The target is a DUF4437 domain-containing protein from an Acidimicrobiia bacterium, possibly a single domain of it, and the binder is a nanobody.

Target sequence: MSRPVVMGINLDEVEWEPAETLWDDTGEAVPTGLLVKVLSVDDETGASTVLVKAPPGWTTDAPEVHSVLQEGFILEGTYHNGDEELRAPAYFCLPPGTVHGPARSEGHVVLSMLSGPLDITHVTHDG

Starting nanobody: QVQLQESGGGLVQPGGSLRLSCAASGTSLGLYTVGWYRQAPGKERELVASITPFGKINYAESVEGRFTISRDNVKNTLYLQMNSLKPEDTAMYYCRDNLRSSWGQGTQVTVSS

Structure prediction before any mutation:
């Protein structure tokens, strides 16, 4: 019983917090400028569901990869994963090891689901 | 309704120790970021320490190394162990989670000789 029951929660009752304050030991640092609402966490597997908000103009510098599956639903706004433009409502699924980004936002809110602990590895062209 | 009740404050000499408790009902403390805040007279309320649902612990610079936050999931209780107390730690101490809850009455900590 590693994941507490959430019978339901109105998202406006959960406070936003800076993404960089939430995780330790992610490899590359969690990017600044993002706000997060944590909705559900499995403390045995590290799986989680969070809501992420990025302001217009937010970007990352490099493509990245995670060792876990990430799904997302773009609920508001527009997000770019490299050359892929995702306008709400939009969906993505990134199995472990899928290179994605660099990210660019025109202002967006995404519901993000991770199958395990968040990790961030930047992809470089020198290998 | 989520309810958080602070206790454990008191009067203590400089260099002394206190342990604050925050009993929770209506929620599991592991669901949201939860923390201790304090407000001294004439000052704004400030974060002292927090634990996130992912296990990251954050401390204000002024208390790091002296205070320890912890959580007991069986008792559904948040703790703040305060060691090496200084007069500047004198404040009303509150616990609060990241779910929109009102501030409680707090528990007073007074450090004076």
């Amino acid at each position: 019983m590693s994941r507490p029951v959430v019978m339901g929660i109105n998202l406006d009752e959960v406070e936003w917090e800076p993404a960089e304050t939430l995780w330790d030991d992610t490899g590359e640092a969690v990017p600044t400028g993002l706000l997060v609402k944590v909705l559900s966490v499995d403390d045995e597997t590290g799986a989680s569901t969070v809501l992420v908000k990025a302001p217009p103009g937010w970007t990352t510098d490099a493509p990245e990869v995670h060792s876990v599956l990430q799904e997302g639903f773009i609920l508001e706004g527009t997000y770019h994963n490299g050359d892929e433009e995702l306008r709400a409502p939009a969906y993505f699924c990134l199995p472990p090891g899928t290179v994605h980004g660099p990210a660019r936002s025109e202002g967006h809110v995404v519901l993000s689901m991770l199958s395990g602990p968040l990790d961030i590895t930047h992809v470089t062209h020198d290998g | 309704q989520v309810q958080l009740q602070e206790s454990g404050g008191g009067l203590v000499q400089p260099g002394g120790s206190l342990r604050l408790s925050c009993a929770a009902s209506g929620t599991s403390l592991g669901l949201y970021t939860v923390g201790w805040y304090r407000q001294a007279p004439g000052k704004e309320r400030e974060l002292v320490a927090s634990i996130t649902p992912f296990g990251k612990i954050n401390y204000a610079e002024s208390v790091e190394g002296r205070f320890t936050i912890s959580r007991d999931n069986v008792k559904n209780t948040l703790y703040l162990q305060m060691n090496s107390l200084k007069p500047e730690d004198t404040a009303m101490y509150y616990c609060r989670d990241n779910l929109r809850s009102s501030w409680g009455q707090g528990t007073q900590v007074t450090v004076s000789s």

Every structure here is predicted, and every outcome is computed from those structures rather than measured. Numbering runs sequentially along each chain, without an antibody scheme.

The starting nanobody uses all its CDR loops. In CDR1, L31 rests on the target's P4, Y32 rests on V14, and T33 hydrogen-bonds to E17. In CDR2, P53 meets the target's V38, and F54 lies among L22, W23, V38, V41 and S48, while T52, K56 and N58 hydrogen-bond to the backbone of target residues 20 to 22. In CDR3, N98, L99 and R100 run along the target stretch from D12 to E17.

Each variant is made from the best design so far, the incumbent, and compared with it.

Can you tell whether T52M with N98R damages the interface?

Result: Yes, predicted binding suffers badly. The binder's T52 hydrogen-bonds to the backbone of target L22, and N98 bonds to E15 and E17. Methionine lacks threonine's hydroxyl, and arginine, though opposite in charge to the glutamates, may be too long. The variant has no reliable pose to confirm either idea.

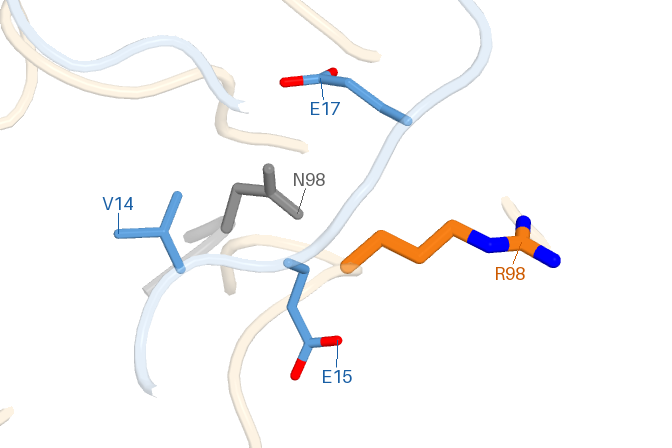
N98R near target V14, E15 and E17, laid onto the earlier pose, with the old side chain gray, the new one orange and target residues blue. Each close-up shows one of several predicted models, with close polar atoms joined by dashes; the discussion ignores those that don't recur across predictions.

After F54Y and R100P, does binding go down?

Result: Yes, it is predicted to drop steeply, and the binder cannot be placed with confidence. Tyrosine brings a hydroxyl into the largely nonpolar target patch around L22, W23 and V41. Proline removes the backbone NH at binder position 100, which pairs with the main chain of target E13. Either could be costly.

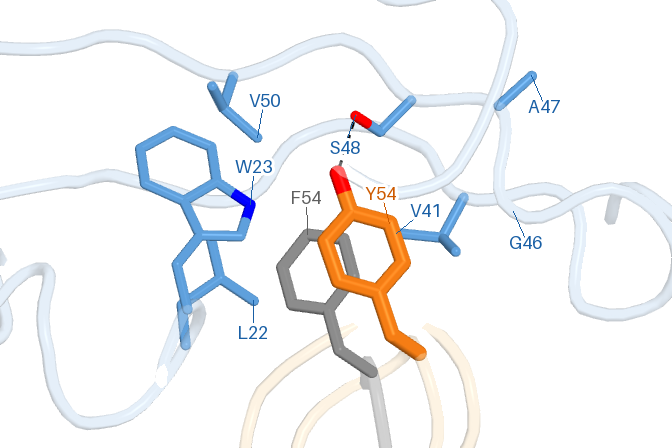
F54Y with target L22, W23, V41 and S48.

Is binding diminished in the variant carrying N58T and L99I?

Result: Yes, greatly diminished in the prediction. The binder's N58 bonds to the backbone of target T21, and L99 lies against I9, E13 and V14. Threonine is shorter than asparagine and isoleucine branches closer to the main chain than leucine, but with the pose uncertain, the cause stays open.

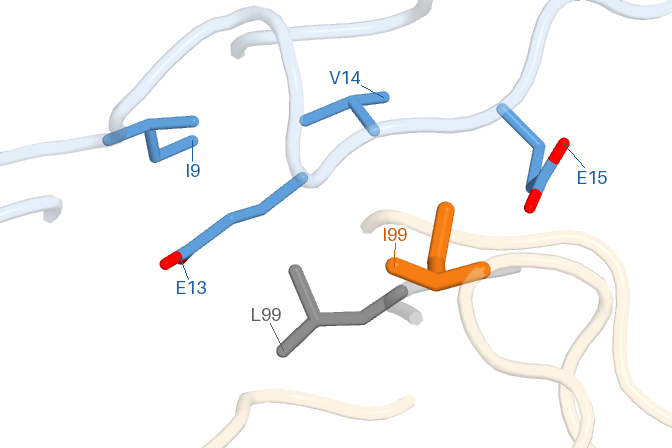
L99I with target I9, E13, V14 and E15.

Is it true that T52M with F54M would impair recognition of the target?

Result: True, modelled recognition is severely impaired, and no dependable pose emerges. Both binder positions touch target L22. The methionines keep nonpolar character but give up a hydroxyl and a flat, rigid ring, which may matter more here than greasiness alone.

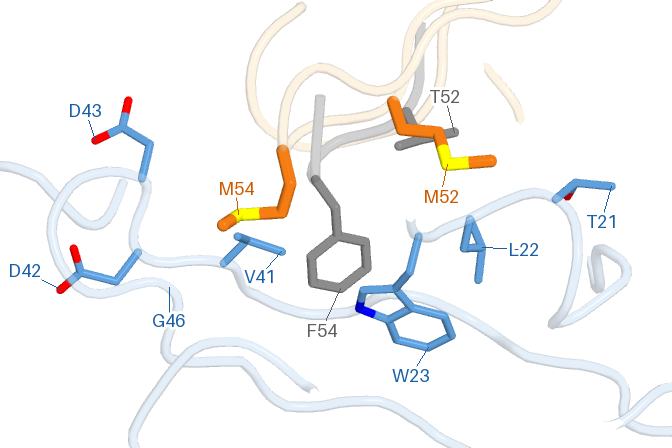
F54M and T52M near target T21, L22, W23 and V41, laid onto the earlier pose.

If we introduce S28I and L99G, should we expect the binder to improve?

Result: Yes, a large improvement is expected, and this variant becomes the incumbent. In CDR1, S28 has no lasting contact, whereas I28 reaches the target's nonpolar V6. In CDR3, G99 gives up leucine's contacts and forms a backbone-to-backbone hydrogen bond with target E15. Losing the side chain plausibly lets the main chains approach, though the changes share the credit.

Elsewhere, the binder's L31 moves from target P4 to L39 and S40, and T33 gains a backbone hydrogen bond to E17. K56 and N98 lose bonds to the backbone of target E20 and E15, respectively.

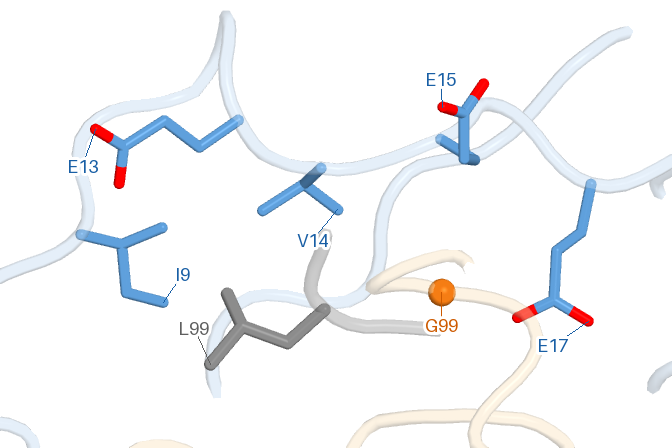
L99G with target I9, E13, V14, E15 and E17.

How do T52L and G99R alter the interaction?

Result: The predicted interaction is much weaker, with no trustworthy placement. Leucine removes the binder's hydroxyl beside target L22, and arginine puts a long side chain where glycine meets the backbone of E15. Crowding is plausible at both sites.

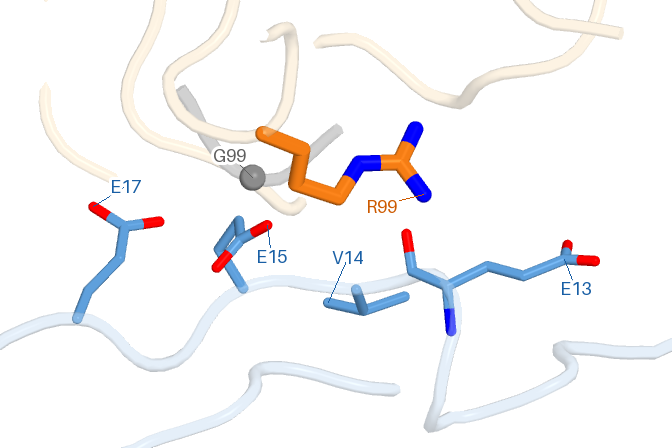
G99R near target E13, V14, E15 and E17, laid onto the earlier pose.

Would P53V with G99L damage the interface?

Result: Yes, binding is predicted to suffer heavily. The binder's V53 keeps proline's contact with target V38 and adds V41, while L99 touches E13 but lacks the backbone bond to E15. L31 returns from target L39 and S40 to P4, K56 regains E20 and T21, and Y32 loses V14. This partial return to the starting arrangement, with I28 still present, suggests that glycine matters, although P53V clouds the comparison.

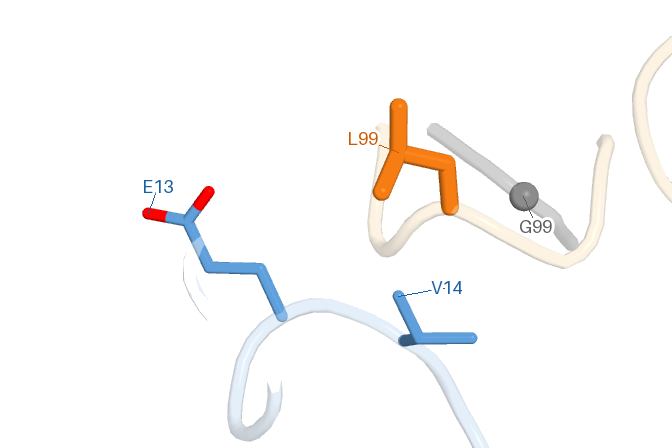
G99L with target E13 and V14, the old binder laid onto the new pose.

Does binding fall after Y32I and F54V?

Result: Yes, the computed fall is large, and the pose becomes doubtful. The binder's Y32 covers target V14, and F54 spans L22, W23 and the strand residues V38, V41 and S48. Smaller, branched side chains probably cannot reach as far as these rings.

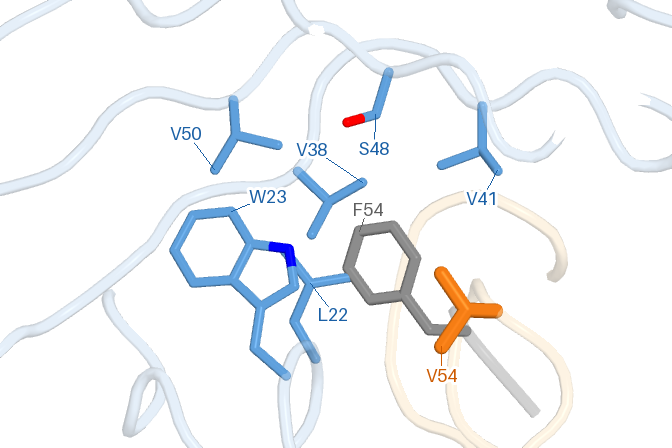
F54V with target L22, W23, V38, V41, S48 and V50.

Is binding reduced in the T52R and F54A variant?

Result: Yes, it is predicted to be far lower, without a credible docking arrangement. Alanine would leave the target's nonpolar patch mostly uncovered, while arginine brings bulk and charge to the place where the binder's small threonine meets target L22.

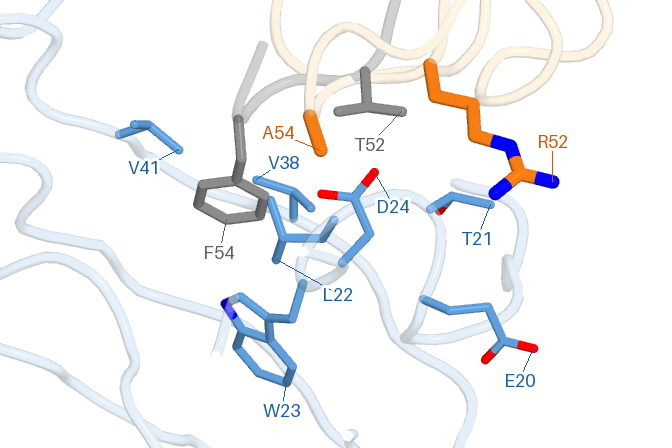
F54A and T52R with target T21, L22, W23, V38 and V41.

True or false: would F54H with K56R impair recognition?

Result: True, predicted recognition is far poorer, and the binder's position is unresolved. Histidine keeps a ring but is smaller and more polar than phenylalanine, probably a poor match for the target's leucine and valines. Arginine retains the charge of the binder's K56, which lies against target D24, but changes its shape.

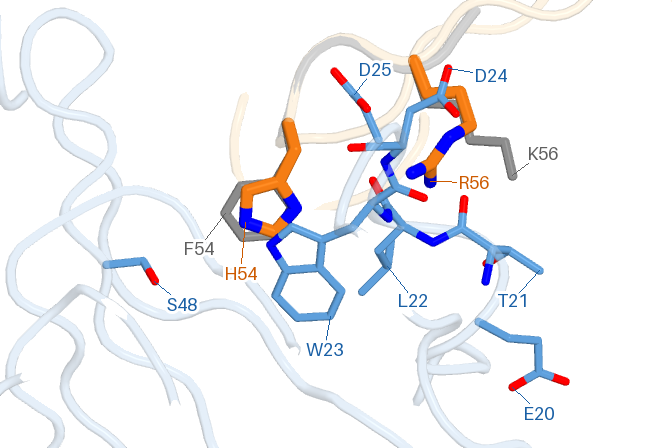
F54H and K56R near target L22, W23, D24 and S48, laid onto the earlier pose.

Should we expect L31V and Y32W to improve the binder?

Result: No, expect a sharp decline, with no convincing pose. In CDR1, valine shortens the side chain that reaches target L39 and S40, and tryptophan enlarges the ring against V14. The pair may fit poorly despite keeping similar chemistry.

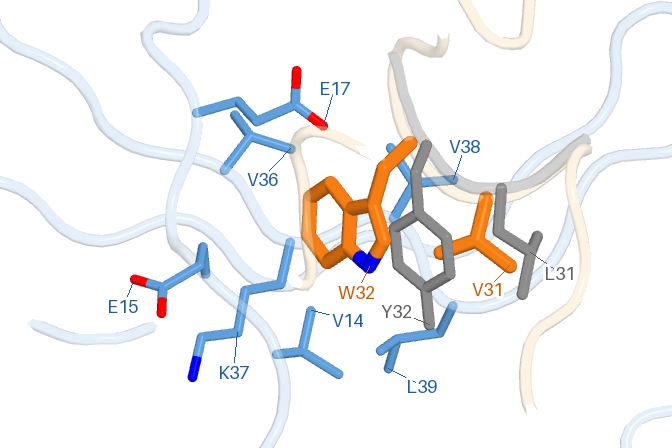
L31V and Y32W near target V14, V38 and L39, laid onto the earlier pose.

What do N98K and G99R do to the interaction?

Result: They weaken it greatly in the model. The incumbent's N98 only grazes target E15, and K98 settles against E17. R99, however, merely brushes E13 and V14 and lacks glycine's backbone bond to E15. Binder T33 and R100 also lose backbone-mediated bonds and L31 leaves target L39, although K56 regains E20. Added positive charge seems a poor substitute for close main-chain pairing.

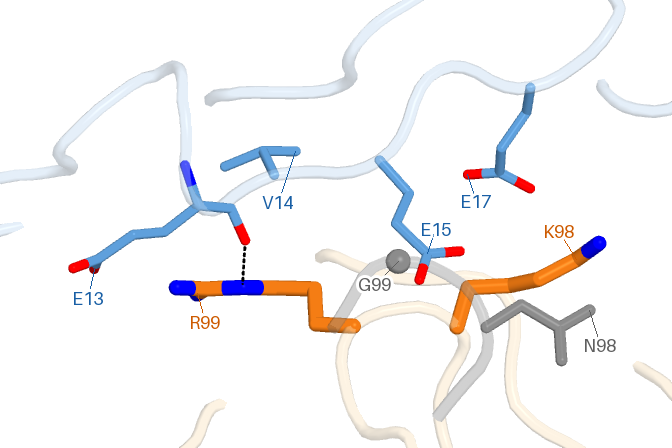
G99R and N98K with target E13, V14, E15 and E17.

Can you tell whether P53E with G99E harms the interface?

Result: Yes, the predicted harm is severe, and no pose is well supported. One glutamate replaces the proline against the target's nonpolar V38, and the other sits near acidic E13, E15 and E17. Burying a charge and bringing like charges together are both plausible costs.

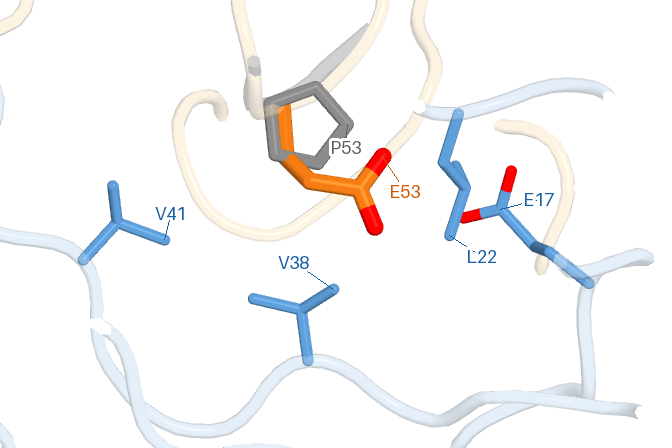
P53E near target E17, L22, V38 and V41, laid onto the earlier pose.

With K56R and R100K, does binding go down?

Result: Yes, it goes far down in the prediction, and placement is uncertain. The binder's K56 lies against target D24, while R100 now makes a salt bridge with E13 and bonds to its backbone. Both changes conserve charge, so reach and hydrogen-bond geometry may be what counts.

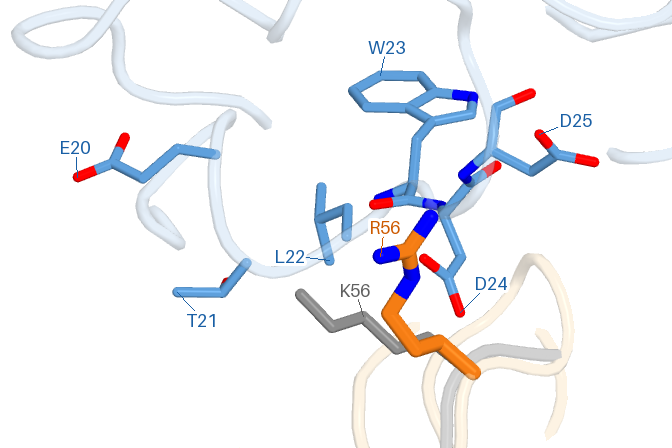
K56R near target E20, L22, W23 and D24, laid onto the earlier pose.

Is binding diminished in the G30S and K56P variant?

Result: Yes, computed binding is much diminished, and the complex has no settled arrangement. The binder's G30 has no regular target contact to lose. Proline removes the positive charge beside target D24 and constrains the CDR2 backbone, either of which could disturb the fit.

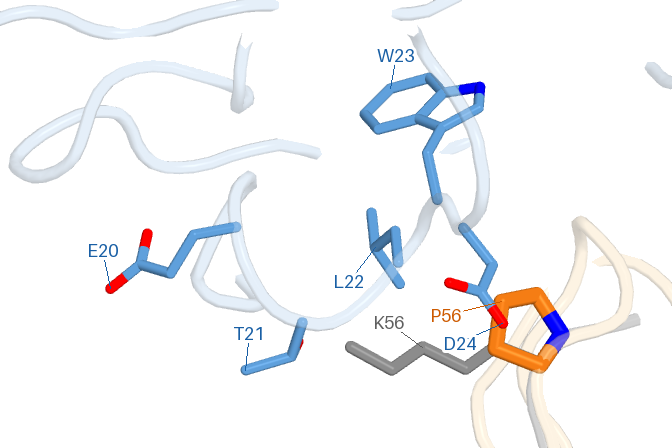
K56P near target E20, L22, W23 and D24, laid onto the earlier pose.

Is it true that G30S with Y32R would impair recognition?

Result: Not true; predicted recognition improves, and this variant becomes the incumbent. The binder's R32 keeps tyrosine's contact with target V14 and adds a hydrogen bond to the backbone of V38. Arginine plausibly suits this site because its stem can lie on a nonpolar residue while its tip reaches a polar partner.

S30 only skims target P4, but I28 and L31 now rest against it. L31 also trades L39 for V41, and T33 loses its backbone bond to E17. Neither change is tested alone, though serine's presence here points to proline as the likelier problem in the preceding variant.

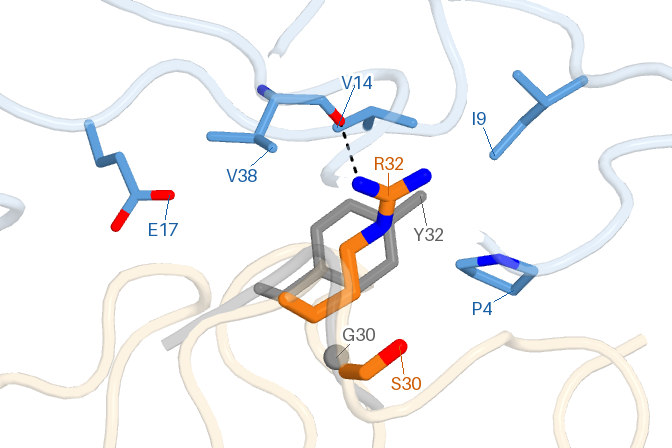
Y32R and G30S with target P4, I9, V14, E17 and V38.

If we introduce L31I and K56N, should the binder improve?

Result: No, a large decline is expected. The binder's I31 lies along target V38, L39 and S40, leaving P4 and V41. In this incumbent, K56 bonds to the backbone of target E20 and stretches across L22, W23 and D24; the shorter N56 bonds to T21 and keeps only D24. Although N98 gains a bond to target E17, R32 loses its bond to V38, G99 its bond to E15, and R100 its salt bridge. The disturbance seems to spread across the interface.

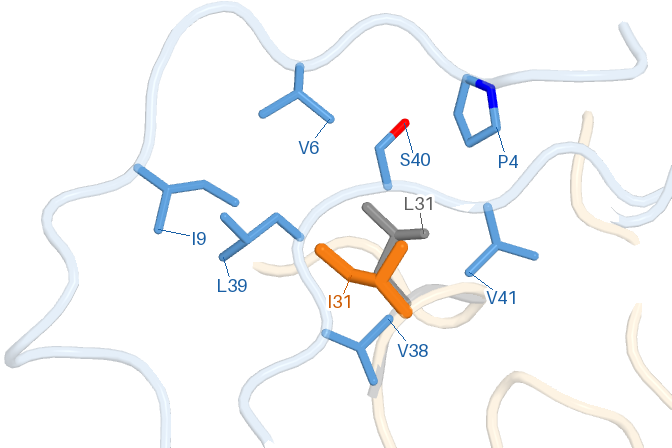
L31I with target P4, V38, L39, S40 and V41.

How do K56R and G99K alter the interaction?

Result: The modelled interaction is greatly diminished. The binder's R56 keeps lysine's contacts and adds target T21, so its contacts do not explain the decline. K99 makes only glancing contact with target E15 in place of glycine's backbone bond, R100 loses its backbone bond and close fit to E13, and L31 leaves P4. This suggests that the side chain at 99 is the main problem.

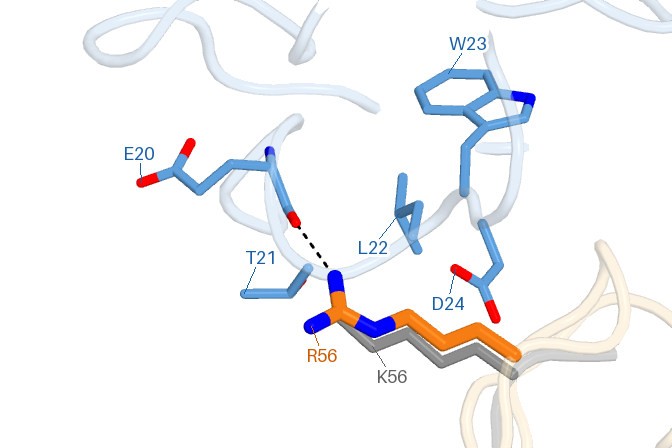
K56R with target E20, T21, L22, W23 and D24.

The best design overall carries S28I, G30S, Y32R and L99G. It is predicted to bind far better than the start, with moderate confidence in its interface, which also includes hydrogen bonds from framework N73 to target D43 and from CDR3's S101 to E15.

Final nanobody: QVQLQESGGGLVQPGGSLRLSCAASGTILSLRTVGWYRQAPGKERELVASITPFGKINYAESVEGRFTISRDNVKNTLYLQMNSLKPEDTAMYYCRDNGRSSWGQGTQVTVSS

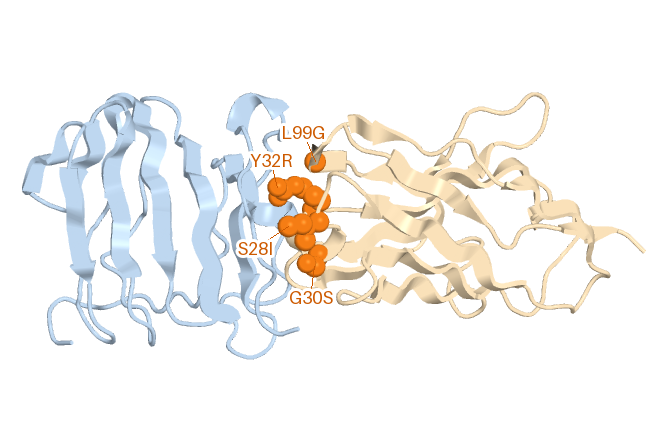
The whole final complex, with the target pale blue, the binder pale orange and side chains that differ from the start as orange spheres.

Because changes always come in pairs, what this target wants is partly inferred. In CDR2, the predictions favor F54 on the target's nonpolar patch around L22, W23, V38 and V41, flanked by small, polar T52, compact P53, and K56 reaching along target E20 to D24. In CDR1, they favor nonpolar I28 and L31 near target P4, with R32 bridging V14 and the backbone of V38, and T33 bonding to E17. In CDR3, they favor glycine at 99 for main-chain pairing with target E15, and R100 for the salt bridge with E13.

They disfavor bulk at binder positions 52 and 99, every replacement tried for F54 or K56, and shortening or reshaping L31. Even on this acidic target, positive charge appears useful only where the side chain fits and leaves the backbone hydrogen bonds intact.